Biochemist: An arginine stands out at this site, a positive charge beside an acidic helix. The target is the molybdopterin synthase sulfur carrier subunit from Rhodothermales: MTVRVLLFDVLRREVGASEVTAEVPDGGTGADLLDQLAEAHAPVARHRPVVRLAVNRRYVPAETPLADGDEVALITPVSGG

The starting binder is an antibody Fv, numbered sequentially along each chain: VH: QVQLQESGPGLVKPSETLSLTCTVSGFSVIAFRWHWVRQAPGKGLEWLGVIYYGTEPTYNTPFTSRLTISVDTSKNQFSLKLSSVTAADTAVYYCAREFFSAFDHWGQGTLVTVSS VL: EIVLTQSPDFQSVTPKEKVTITCRASQSIRSALHWYQQKPDQSPKLLIKHASTLHSGIPSRFSGSGSGTDFTLTINSLEAEDAATYYCQQYLSLPWTFGQGTKLEIK

The predicted pose of the binder on its target:
Amino acid sequence: MTVRVLLFDVLRREVGASEVTAEVPDGGTGADLLDQLAEAHAPVARHRPVVRLAVNRRYVPAETPLADGDEVALITPVSGG
Amino acid sequence: QVQLQESGPGLVKPSETLSLTCTVSGFSVIAFRWHWVRQAPGKGLEWLGVIYYGTEPTYNTPFTSRLTISVDTSKNQFSLKLSSVTAADTAVYYCAREFFSAFDHWGQGTLVTVSS
Amino acid sequence: EIVLTQSPDFQSVTPKEKVTITCRASQSIRSALHWYQQKPDQSPKLLIKHASTLHSGIPSRFSGSGSGTDFTLTINSLEAEDAATYYCQQYLSLPWTFGQGTKLEIK
């Protein structure tokens, strides 16, 4: 299945794109998506321990199953909160 | 591309601690979940545990009191320690990368023999 | 803990035959099952992902099927190089578990 991946802040700047697409197996999770993106994009690999997922604008655990056509945002914490 | 290599002593005395290290090449050890799997001679595969940097490891139930898995980011390695070993811990030990919930890369394996 | 039971434990097979190996889970694991091939003195090799998806570089004579509790690995037209031990593995929940293995030998 194909999902839209939105990138913000440090990830957008270092990847060089505000959006990418990714392939995950049917029944795949946010963790599977992050595996794909970390292998494809060094900035995602570097920041992965602090990346949070928002699926269709809701924060979810990495183990959350994804559906075809889902919009997934990779959110990094802002410093100074 | 990912490459994994196990290292450590091939012989460990009973009651001592088995200590192994997996050196990761091609990616940072912080980027994926990393597993240990072992195989006693002539037997099947046995999952030992998983680590993801910044989280507590998860261990297979029989090993929760004896097994420690840890990450060394400065050397790009993750490690296994198994305390109080017996002959039953004689096995080939593999490290593996989790990718898409599967073990897509394995080390070559290292035989550890527990004997006096 | 989810137990996987493979059948048969071993099988002598003739080249070019169709070979079927089964894996039964103690509870439904949906399609959360992989198959690995392990040749003597080698590391396991990922063969089939997610019950039915062929891993990159694996010959098309291998296929996987099933869902829920009953899964099948099929080798159409067996080749001599397919003599190995085959393991199923579930990834629905930790601890991840393997089947006991099925050894294929060439007659």
């Amino acid at each position: 299945m194909t999902v839209r991946v939105l990138l913000f802040d440090v990830l957008r700047r270092e990847v060089g794109a505000s959006e990418v697409t990714a392939e995950v197996p049917d029944g795949g999770t946010g963790a599977d998506l992050l595996d794909q993106l970390a292998e494809a994009h060094a900035p995602v690999a570097r920041h992965r321990p602090v990346v949070r997922l928002a699926v269709n604008r809701r924060y979810v655990p990495a183990e959350t199953p994804l559906a075809d056509g889902d919009e997934v945002a990779l959110i990094t914490p802002v410093s100074g909160g | 591309q990912v490459q994994l290599q196990e290292s450590g002593p091939g012989l460990v005395k009973p009651s001592e601690t088995l200590s192994l290290t997996c050196t990761v090449s091609g990616f940072s050890v912080i980027a994926f979940r990393w597993h240990w799997v072992r195989q006693a001679p002539g037997k099947g595969l046995e999952w030992l545990g998983v680590i993801y940097y910044g989280t507590e490891p998860t261990y297979n139930t029989p090993f929760t009191s004896r097994l420690t898995i840890s990450v060394d980011t400065s050397k790009n390695q993750f490690s296994l320690k198994l305390s109080s070993v017996t002959a039953a811990d004689t096995a080939v030990y593999y490290c593996a990368r989790e990718f898409f919930s599967a073990f897509d890369h394995w080390g070559q394996g290292t035989l550890v023999t527990v004997s006096s | 803990e989810i137990v996987l039971t493979q059948s048969p434990d071993f099988q002598s097979v003739t080249p070019k035959e169709k070979v079927t190996i089964t894996c039964r889970a103690s509870q439904s694991i949906r399609s959360a099952l992989h198959w690995y091939q392990q040749k003597p003195d080698q590391s396991p090799k990922l063969l089939i992902k997610h019950a039915s998806t062929l891993h990159s570089g694996i010959p098309s004579r291998f296929s996987g099927s099933g869902s829920g509790t009953d899964f099948t690995l099929t080798i159409n037209s067996l080749e001599a190089e397919d003599a190995a031990t085959y393991y199923c593995q579930q990834y629905l929940s930790l601890p991840w578990t393997f089947g006991q293995g099925t050894k294929l030998e060439i007659k």

Structural biologist: That is target Arg48, and the helix carries Asp32, Asp35 and Glu39. Every structure and outcome here is computed, not measured. Each round is compared with the reference, the best design so far.

Biochemist: What does VH p.Tyr52Trp + p.Phe99Leu do?

Structural biologist: It is predicted to weaken binding greatly. In the reference, VH Tyr52 lies against target Arg48, and VH Phe99 covers Asp35, Gln36 and Glu39 on the target helix. The variant has no reliable pose, so contacts cannot explain the loss.

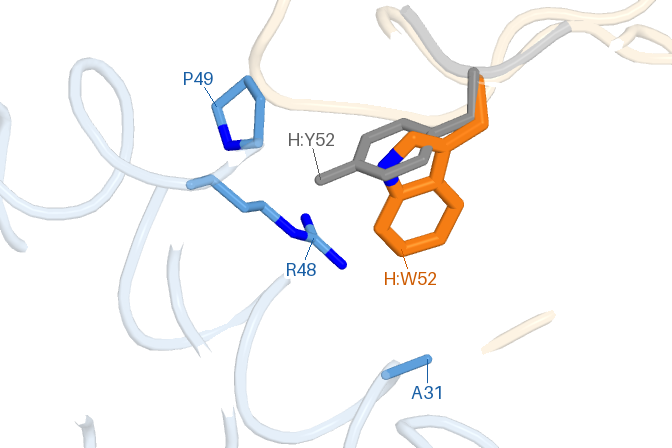
VH p.Tyr52Trp overlaid on the reference pose, with the old side chain gray, the new one orange, and target Ala31, Arg48 and Pro49 blue. Each close-up shows one of several predicted models, with close polar atoms joined by dashes; only those that persist from model to model count as bonds in the text.

Biochemist: And VH p.Tyr53Val + p.Phe100Met?

Structural biologist: That comes out far ahead in the prediction and becomes the reference. VH Val53 still touches target Pro49. VH Met100 keeps the packing against target Pro25 and Asp32 and the backbone hydrogen bond to Asp35, but sheds the ring's packing against Asp35 and Gln36. Less bulk may fit more comfortably, though neither edit can be credited alone.

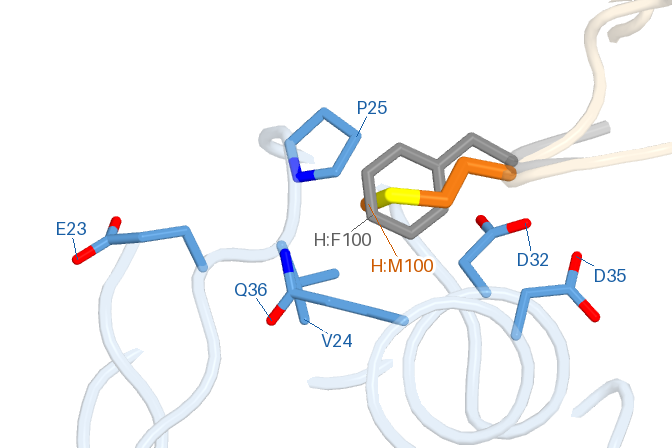
VH p.Phe100Met beside target Pro25, Asp32, Asp35 and Gln36.

Biochemist: How about VH p.Phe32Tyr + p.Asp104Val?

Structural biologist: It is expected to be a much weaker binder. VH Tyr32 stays against target Asp35 and Ala38 but trades packing against Glu39 for a hydrogen bond to its backbone. VH Val104 removes a negative charge near that glutamate and makes no lasting contact. VH Phe27 loses target Glu39, while VH Met100 gains target Gln36. These mixed changes don't readily explain the drop.

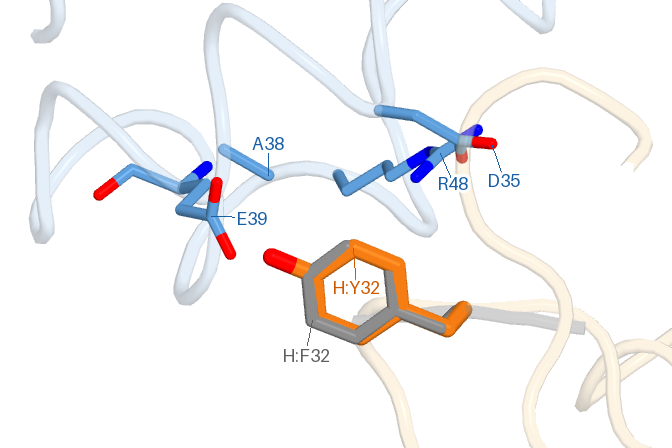
VH p.Phe32Tyr with target Asp35, Ala38, Glu39 and Arg48.

Biochemist: What happens with VH p.Tyr52Phe + p.Ser101Lys?

Structural biologist: The variant is predicted to bind more tightly, and both edits carry forward. VH Phe52 keeps target Arg48 and adds Pro49. Where VH Ser101 hydrogen-bonds to target Asp32, the longer, positive lysine forms salt bridges with Asp32 and Glu63 and a hydrogen bond to Thr29. Either edit, or both, could account for the gain.

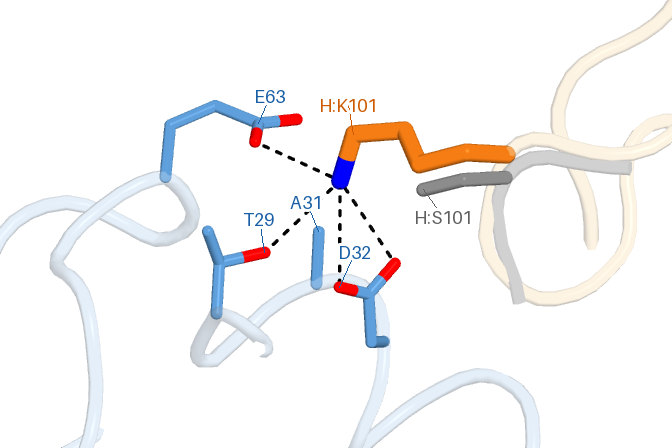
VH p.Ser101Lys among target Thr29, Asp32 and Glu63.

Biochemist: And VH p.Phe32Tyr + p.Phe52Trp?

Structural biologist: It falls far behind in the prediction, with no dependable pose. The reference sets VH Phe32 against target Asp35, Ala38 and Glu39, and VH Phe52 against target Arg48 and Pro49. Both side chains grow, so crowding is possible.

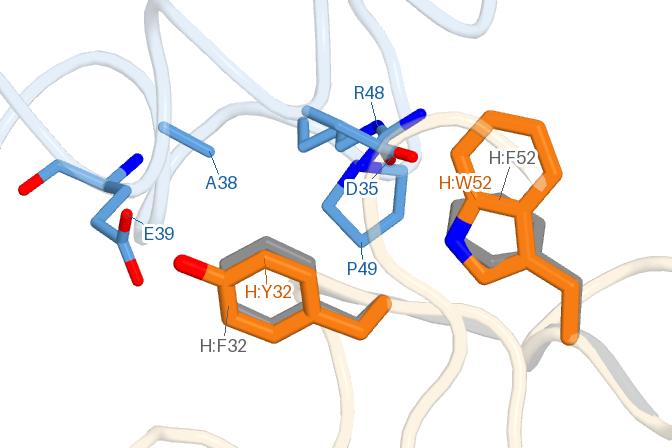
VH p.Phe32Tyr + p.Phe52Trp on the reference pose, near target Asp35, Ala38, Arg48 and Pro49.

Biochemist: What about VH p.Phe52Ala + p.Phe99Tyr?

Structural biologist: Binding is predicted to be much weaker, and the variant cannot be placed with confidence. Alanine removes the ring lying against target Arg48 and Pro49, while tyrosine adds a hydroxyl by the acidic helix. Either might be costly.

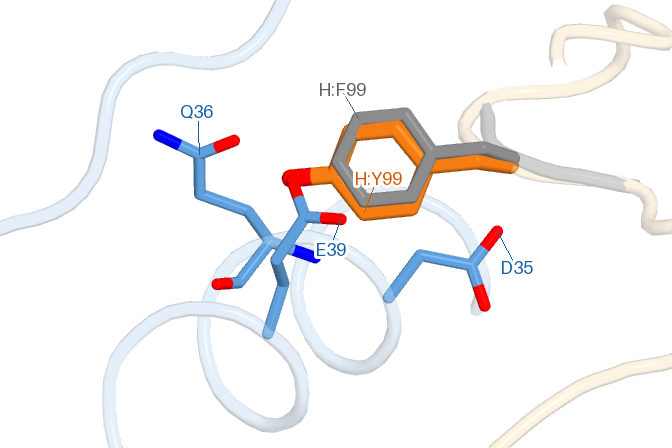
VH p.Phe99Tyr on the reference pose, near target Asp35, Gln36 and Glu39.

Biochemist: How does VH p.Phe32Tyr + p.Phe52Tyr fare?

Structural biologist: It comes out far behind in the prediction, and the binder shifts. VH Tyr32 now meets target Asp35 and Arg48, while VH Tyr52 leaves target Arg48 and Pro49 for Ala31, Ala62 and Glu63. VH Arg33 picks up target Thr29, Asp32 and Glu63. That apparently cannot offset VH Ala31, Val53 and Arg97 losing target Ala45, Pro49 and Glu39, respectively.

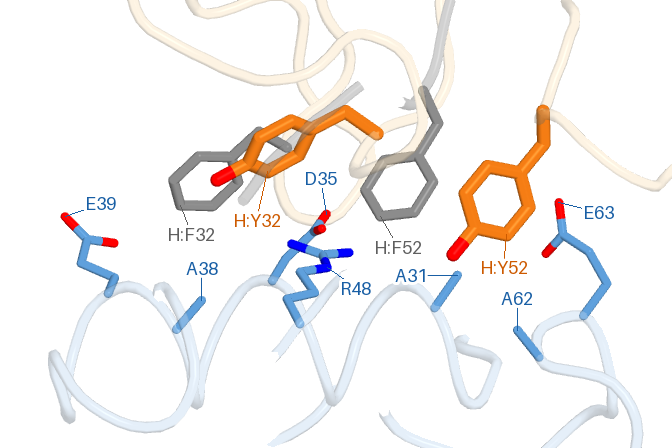
VH p.Phe32Tyr + p.Phe52Tyr with target Ala31, Asp35, Arg48, Ala62 and Glu63.

Biochemist: And VH p.Phe32Tyr + p.Phe99Trp?

Structural biologist: The pair is predicted to weaken binding sharply. Both phenylalanines rest on the target helix around Asp35 and Glu39. Larger side chains may fit poorly there, but the new pose is too uncertain to tell.

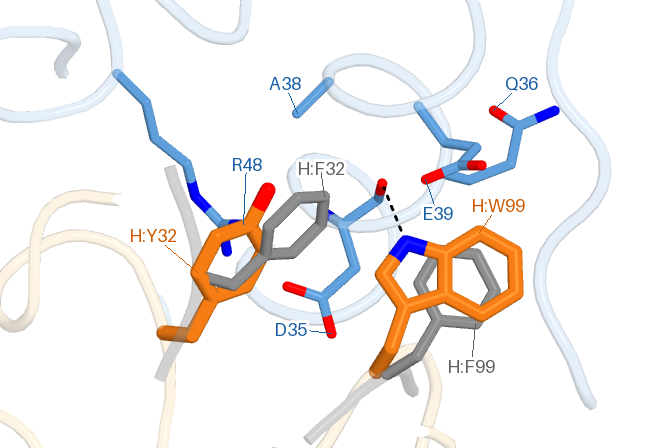
VH p.Phe32Tyr + p.Phe99Trp beside target Asp35, Gln36, Ala38 and Glu39.

Biochemist: What follows from VH p.Phe52Met + p.Glu98Val?

Structural biologist: A much weaker binder is expected, and no trustworthy pose emerges. Replacing VH Glu98 should ease repulsion from target Asp35. Any such benefit may be outweighed by an altered CDR-H3 shape or by losing the ring against target Arg48 and Pro49.

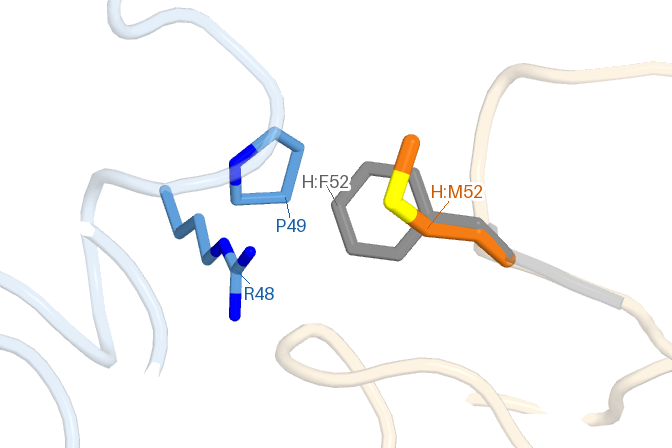
VH p.Phe52Met on the reference pose, near target Arg48 and Pro49.

Biochemist: And VH p.Glu98Tyr + p.Phe99Arg?

Structural biologist: That is predicted to bind far more weakly. Removing an acid near target Asp35 and adding a base looks complementary, but it sacrifices the VH Phe99 ring on the helix. Packing may matter more than charge here, though there is no reliable pose to confirm it.

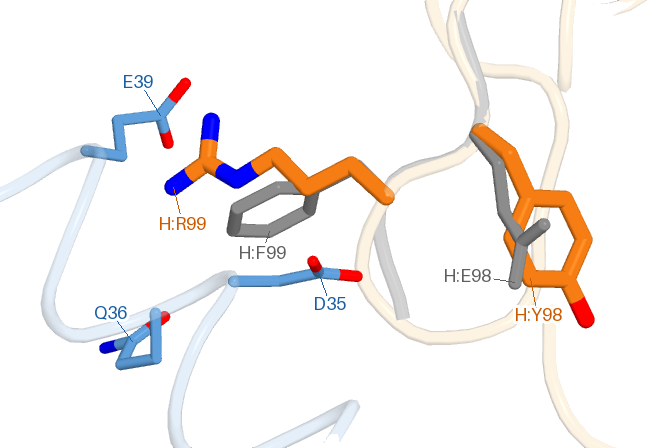
VH p.Glu98Tyr + p.Phe99Arg on the reference pose, near target Asp35, Gln36 and Glu39.

Biochemist: What does VH p.Ile30Gln + p.Phe99Ile give?

Structural biologist: It lands far behind in the prediction, its placement unresolved. In the reference, VH Ile30 touches target Arg46 and Pro49. Glutamine makes that position polar, and a branched isoleucine at VH 99 may cover the helix less well than a flat ring.

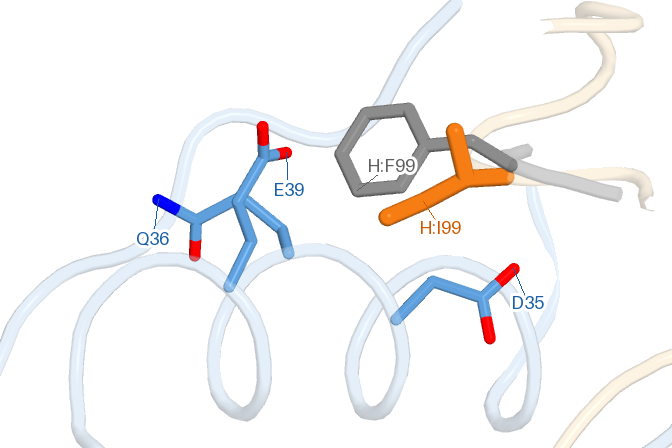
VH p.Phe99Ile beside target Asp35, Gln36 and Glu39.

Biochemist: How about VH p.Ala31Val + p.Arg97Leu?

Structural biologist: These edits are predicted to weaken binding greatly. VH Ala31 sits against target Ala45 and makes a backbone hydrogen bond to Arg48, where valine may be too bulky. Leucine cannot reproduce the salt bridge from VH Arg97 to target Glu39. The new contacts are uncertain.

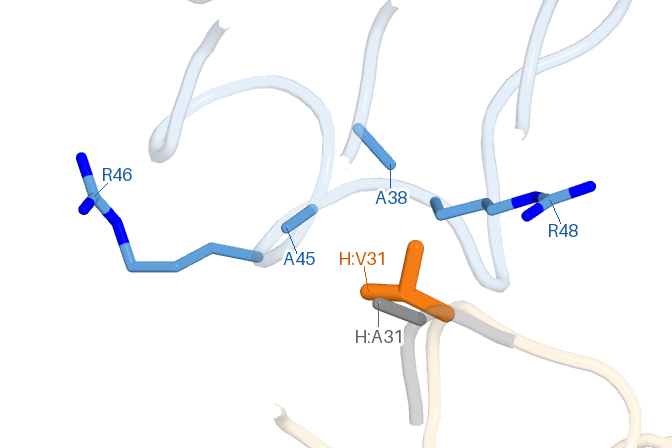
VH p.Ala31Val on the reference pose, near target Ala38, Ala45, Arg46 and Arg48.

Biochemist: And VH p.Ala31Val + p.Phe99Gln?

Structural biologist: It too is expected to be a far weaker binder, with no convincing pose. Valine may again crowd target Ala45, but glutamine also takes the ring off the acidic helix, so the causes remain entangled.

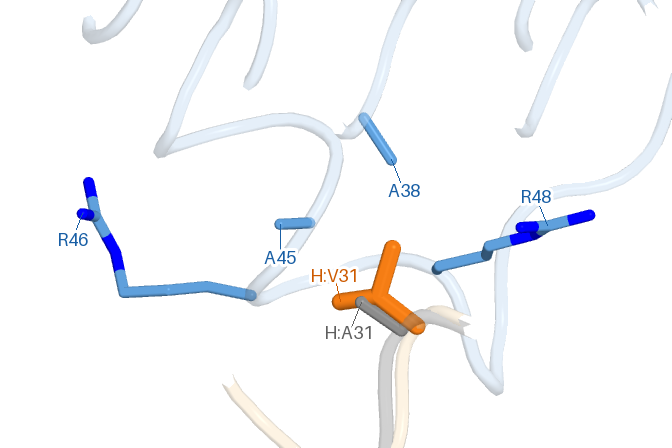
VH p.Ala31Val overlaid on the reference pose beside target Ala45, Arg46 and Arg48.

Biochemist: What about VH p.Phe52Tyr + VL p.Trp96Tyr?

Structural biologist: This round comes out far behind in the prediction. Neither residue at VL 96 makes steady contact with the target. The binder moves, and VH Tyr52 hydrogen-bonds to target Arg48 and lies against Ala31 and Ala62, leaving Pro49. VH Ala31 loses target Ala45 and Arg48, VH Phe32 exchanges target Ala38 for a backbone hydrogen bond to Asp35, and VH Arg33 gains target Thr29 and Asp32. The similar shift with the earlier VH p.Phe52Tyr pair suggests that the hydroxyl contributes.

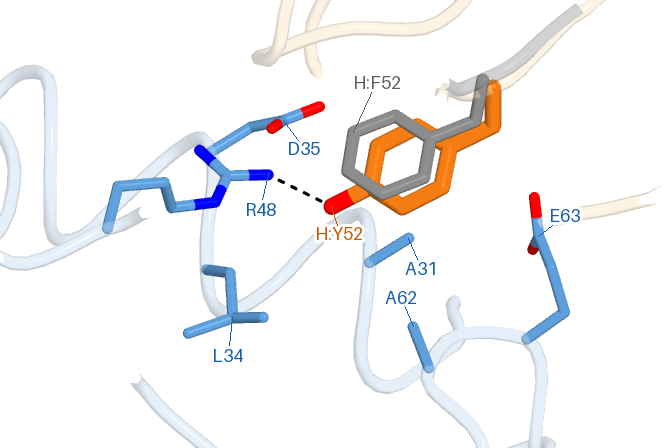
VH p.Phe52Tyr, with the reference binder laid onto the new pose, near target Ala31, Arg48 and Ala62.

Biochemist: And VH p.Phe27Leu + p.Ser28Ile?

Structural biologist: The pair is predicted to strengthen binding, making this the reference. VH Leu27, like the phenylalanine, only grazes target Glu39. VH Ser28 has no stable target partner, whereas isoleucine reaches target Ala45 and Arg46. That added nonpolar packing plausibly helps, although the edits are not separated and VH Phe32 loses its contact with target Glu39.

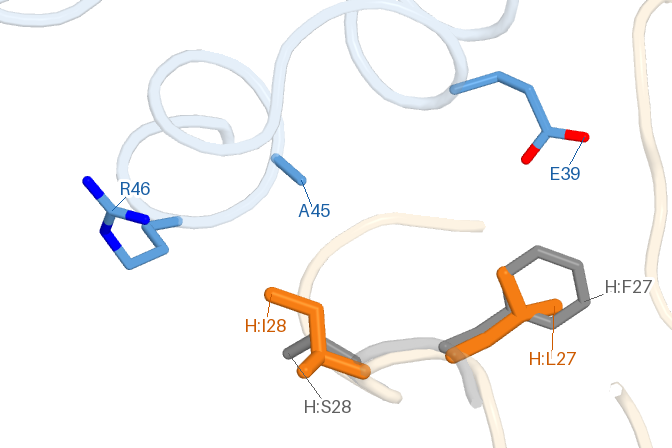
VH p.Phe27Leu + p.Ser28Ile with target Glu39, Ala45 and Arg46.

Biochemist: How does VH p.Phe32Tyr + p.Lys101Arg compare?

Structural biologist: It is predicted to bind more weakly. VH Tyr32 keeps target Asp35 and Ala38 and adds a hydrogen bond to the Glu39 backbone. VH Arg101 retains the salt bridge to target Asp32 but loses lysine's links to Thr29 and Glu63, suggesting that shape matters as well as charge.

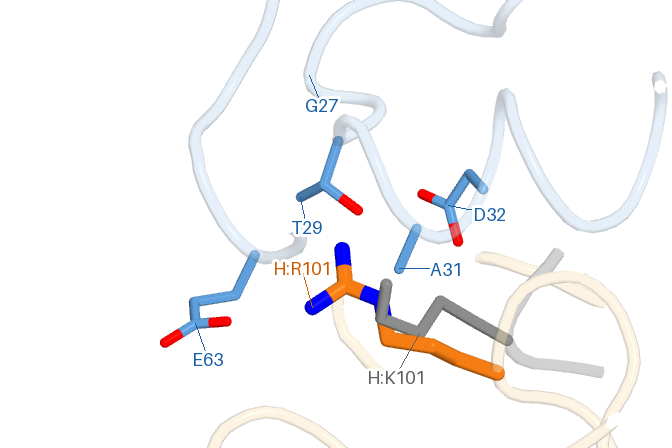
VH p.Lys101Arg among target Thr29, Asp32 and Glu63.

Biochemist: What happens with VH p.Ala31Trp + p.Met100Asn?

Structural biologist: Much weaker binding is predicted, and the pose is undetermined. Tryptophan probably overfills the space alanine occupies by target Ala45 and Arg48. Asparagine, shorter and more polar than methionine, may lose the packing against target Pro25 and Asp32.

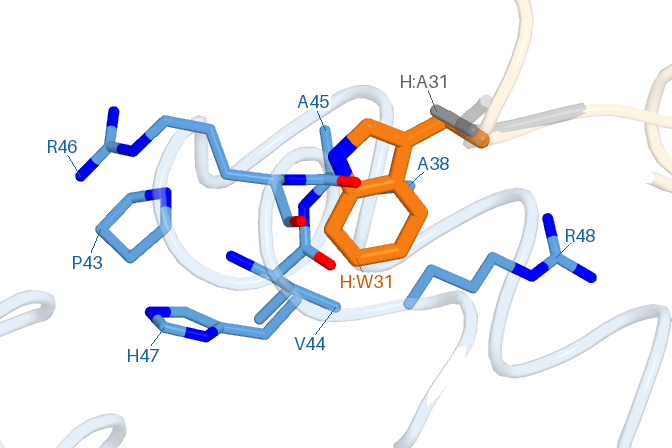
VH p.Ala31Trp on the reference pose, near target Ala38, Ala45, Arg46 and Arg48.

Biochemist: And VH p.Val53Phe + p.Met100His?

Structural biologist: That falls far behind in the prediction. Rings return at VH 53, facing target Pro49, and VH 100, facing target Pro25 and Asp32. This fits a preference for nonaromatic side chains at one or both positions, though no credible pose shows why.

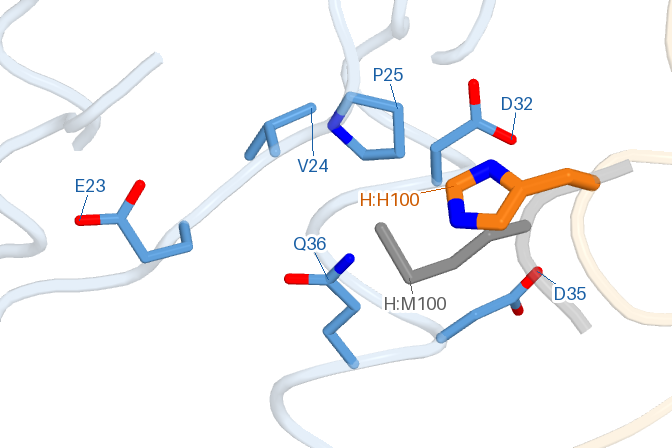
VH p.Met100His beside target Pro25, Asp32, Asp35 and Gln36.

Biochemist: Which design is best overall?

Structural biologist: The one carrying VH p.Phe27Leu + p.Ser28Ile + p.Tyr52Phe + p.Tyr53Val + p.Phe100Met + p.Ser101Lys. Its interface is confidently modelled, and it is predicted to bind far more tightly than the start: VH: QVQLQESGPGLVKPSETLSLTCTVSGLIVIAFRWHWVRQAPGKGLEWLGVIFVGTEPTYNTPFTSRLTISVDTSKNQFSLKLSSVTAADTAVYYCAREFMKAFDHWGQGTLVTVSS VL: EIVLTQSPDFQSVTPKEKVTITCRASQSIRSALHWYQQKPDQSPKLLIKHASTLHSGIPSRFSGSGSGTDFTLTINSLEAEDAATYYCQQYLSLPWTFGQGTKLEIK

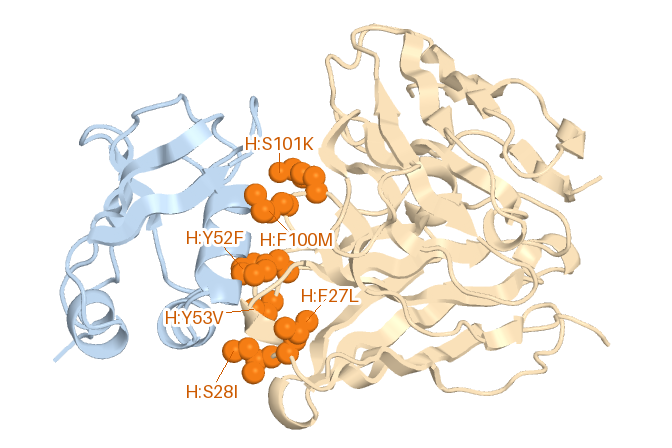
The final complex, with the target pale blue, the binder pale orange and side chains that differ from the start as orange spheres.

Biochemist: So what does this target want from a binder?

Structural biologist: The predictions favor close nonpolar packing with well-placed positive charges, almost all from VH. Because the edits come in pairs, each position's preference is an inference.

In CDR-H3, they favor the flat ring of VH Phe99 on the acidic helix and the flexible VH Met100 against target Pro25, which VL His50 also touches. VH Lys101 pairs with target Asp32 and Glu63, and VH Arg97 with target Glu39.

In CDR-H1, they favor aliphatic VH Ile28 and Ile30 across target Ala45, Arg46 and Pro49, with a small VH Ala31 making the backbone hydrogen bond to target Arg48. VH Phe32 covers target Asp35 and Ala38, while VH Arg33 forms a salt bridge with that aspartate. In CDR-H2, they favor VH Phe52 against target Arg48 and Pro49, beside a compact VH Val53.

They argue against tyrosine at VH 32, extra bulk at VH 31, rings at both VH 53 and 100, and replacing VH Phe52 or Phe99. A new hydrogen bond or a better charge match is no assurance of tighter predicted binding, especially when existing packing is given up for it.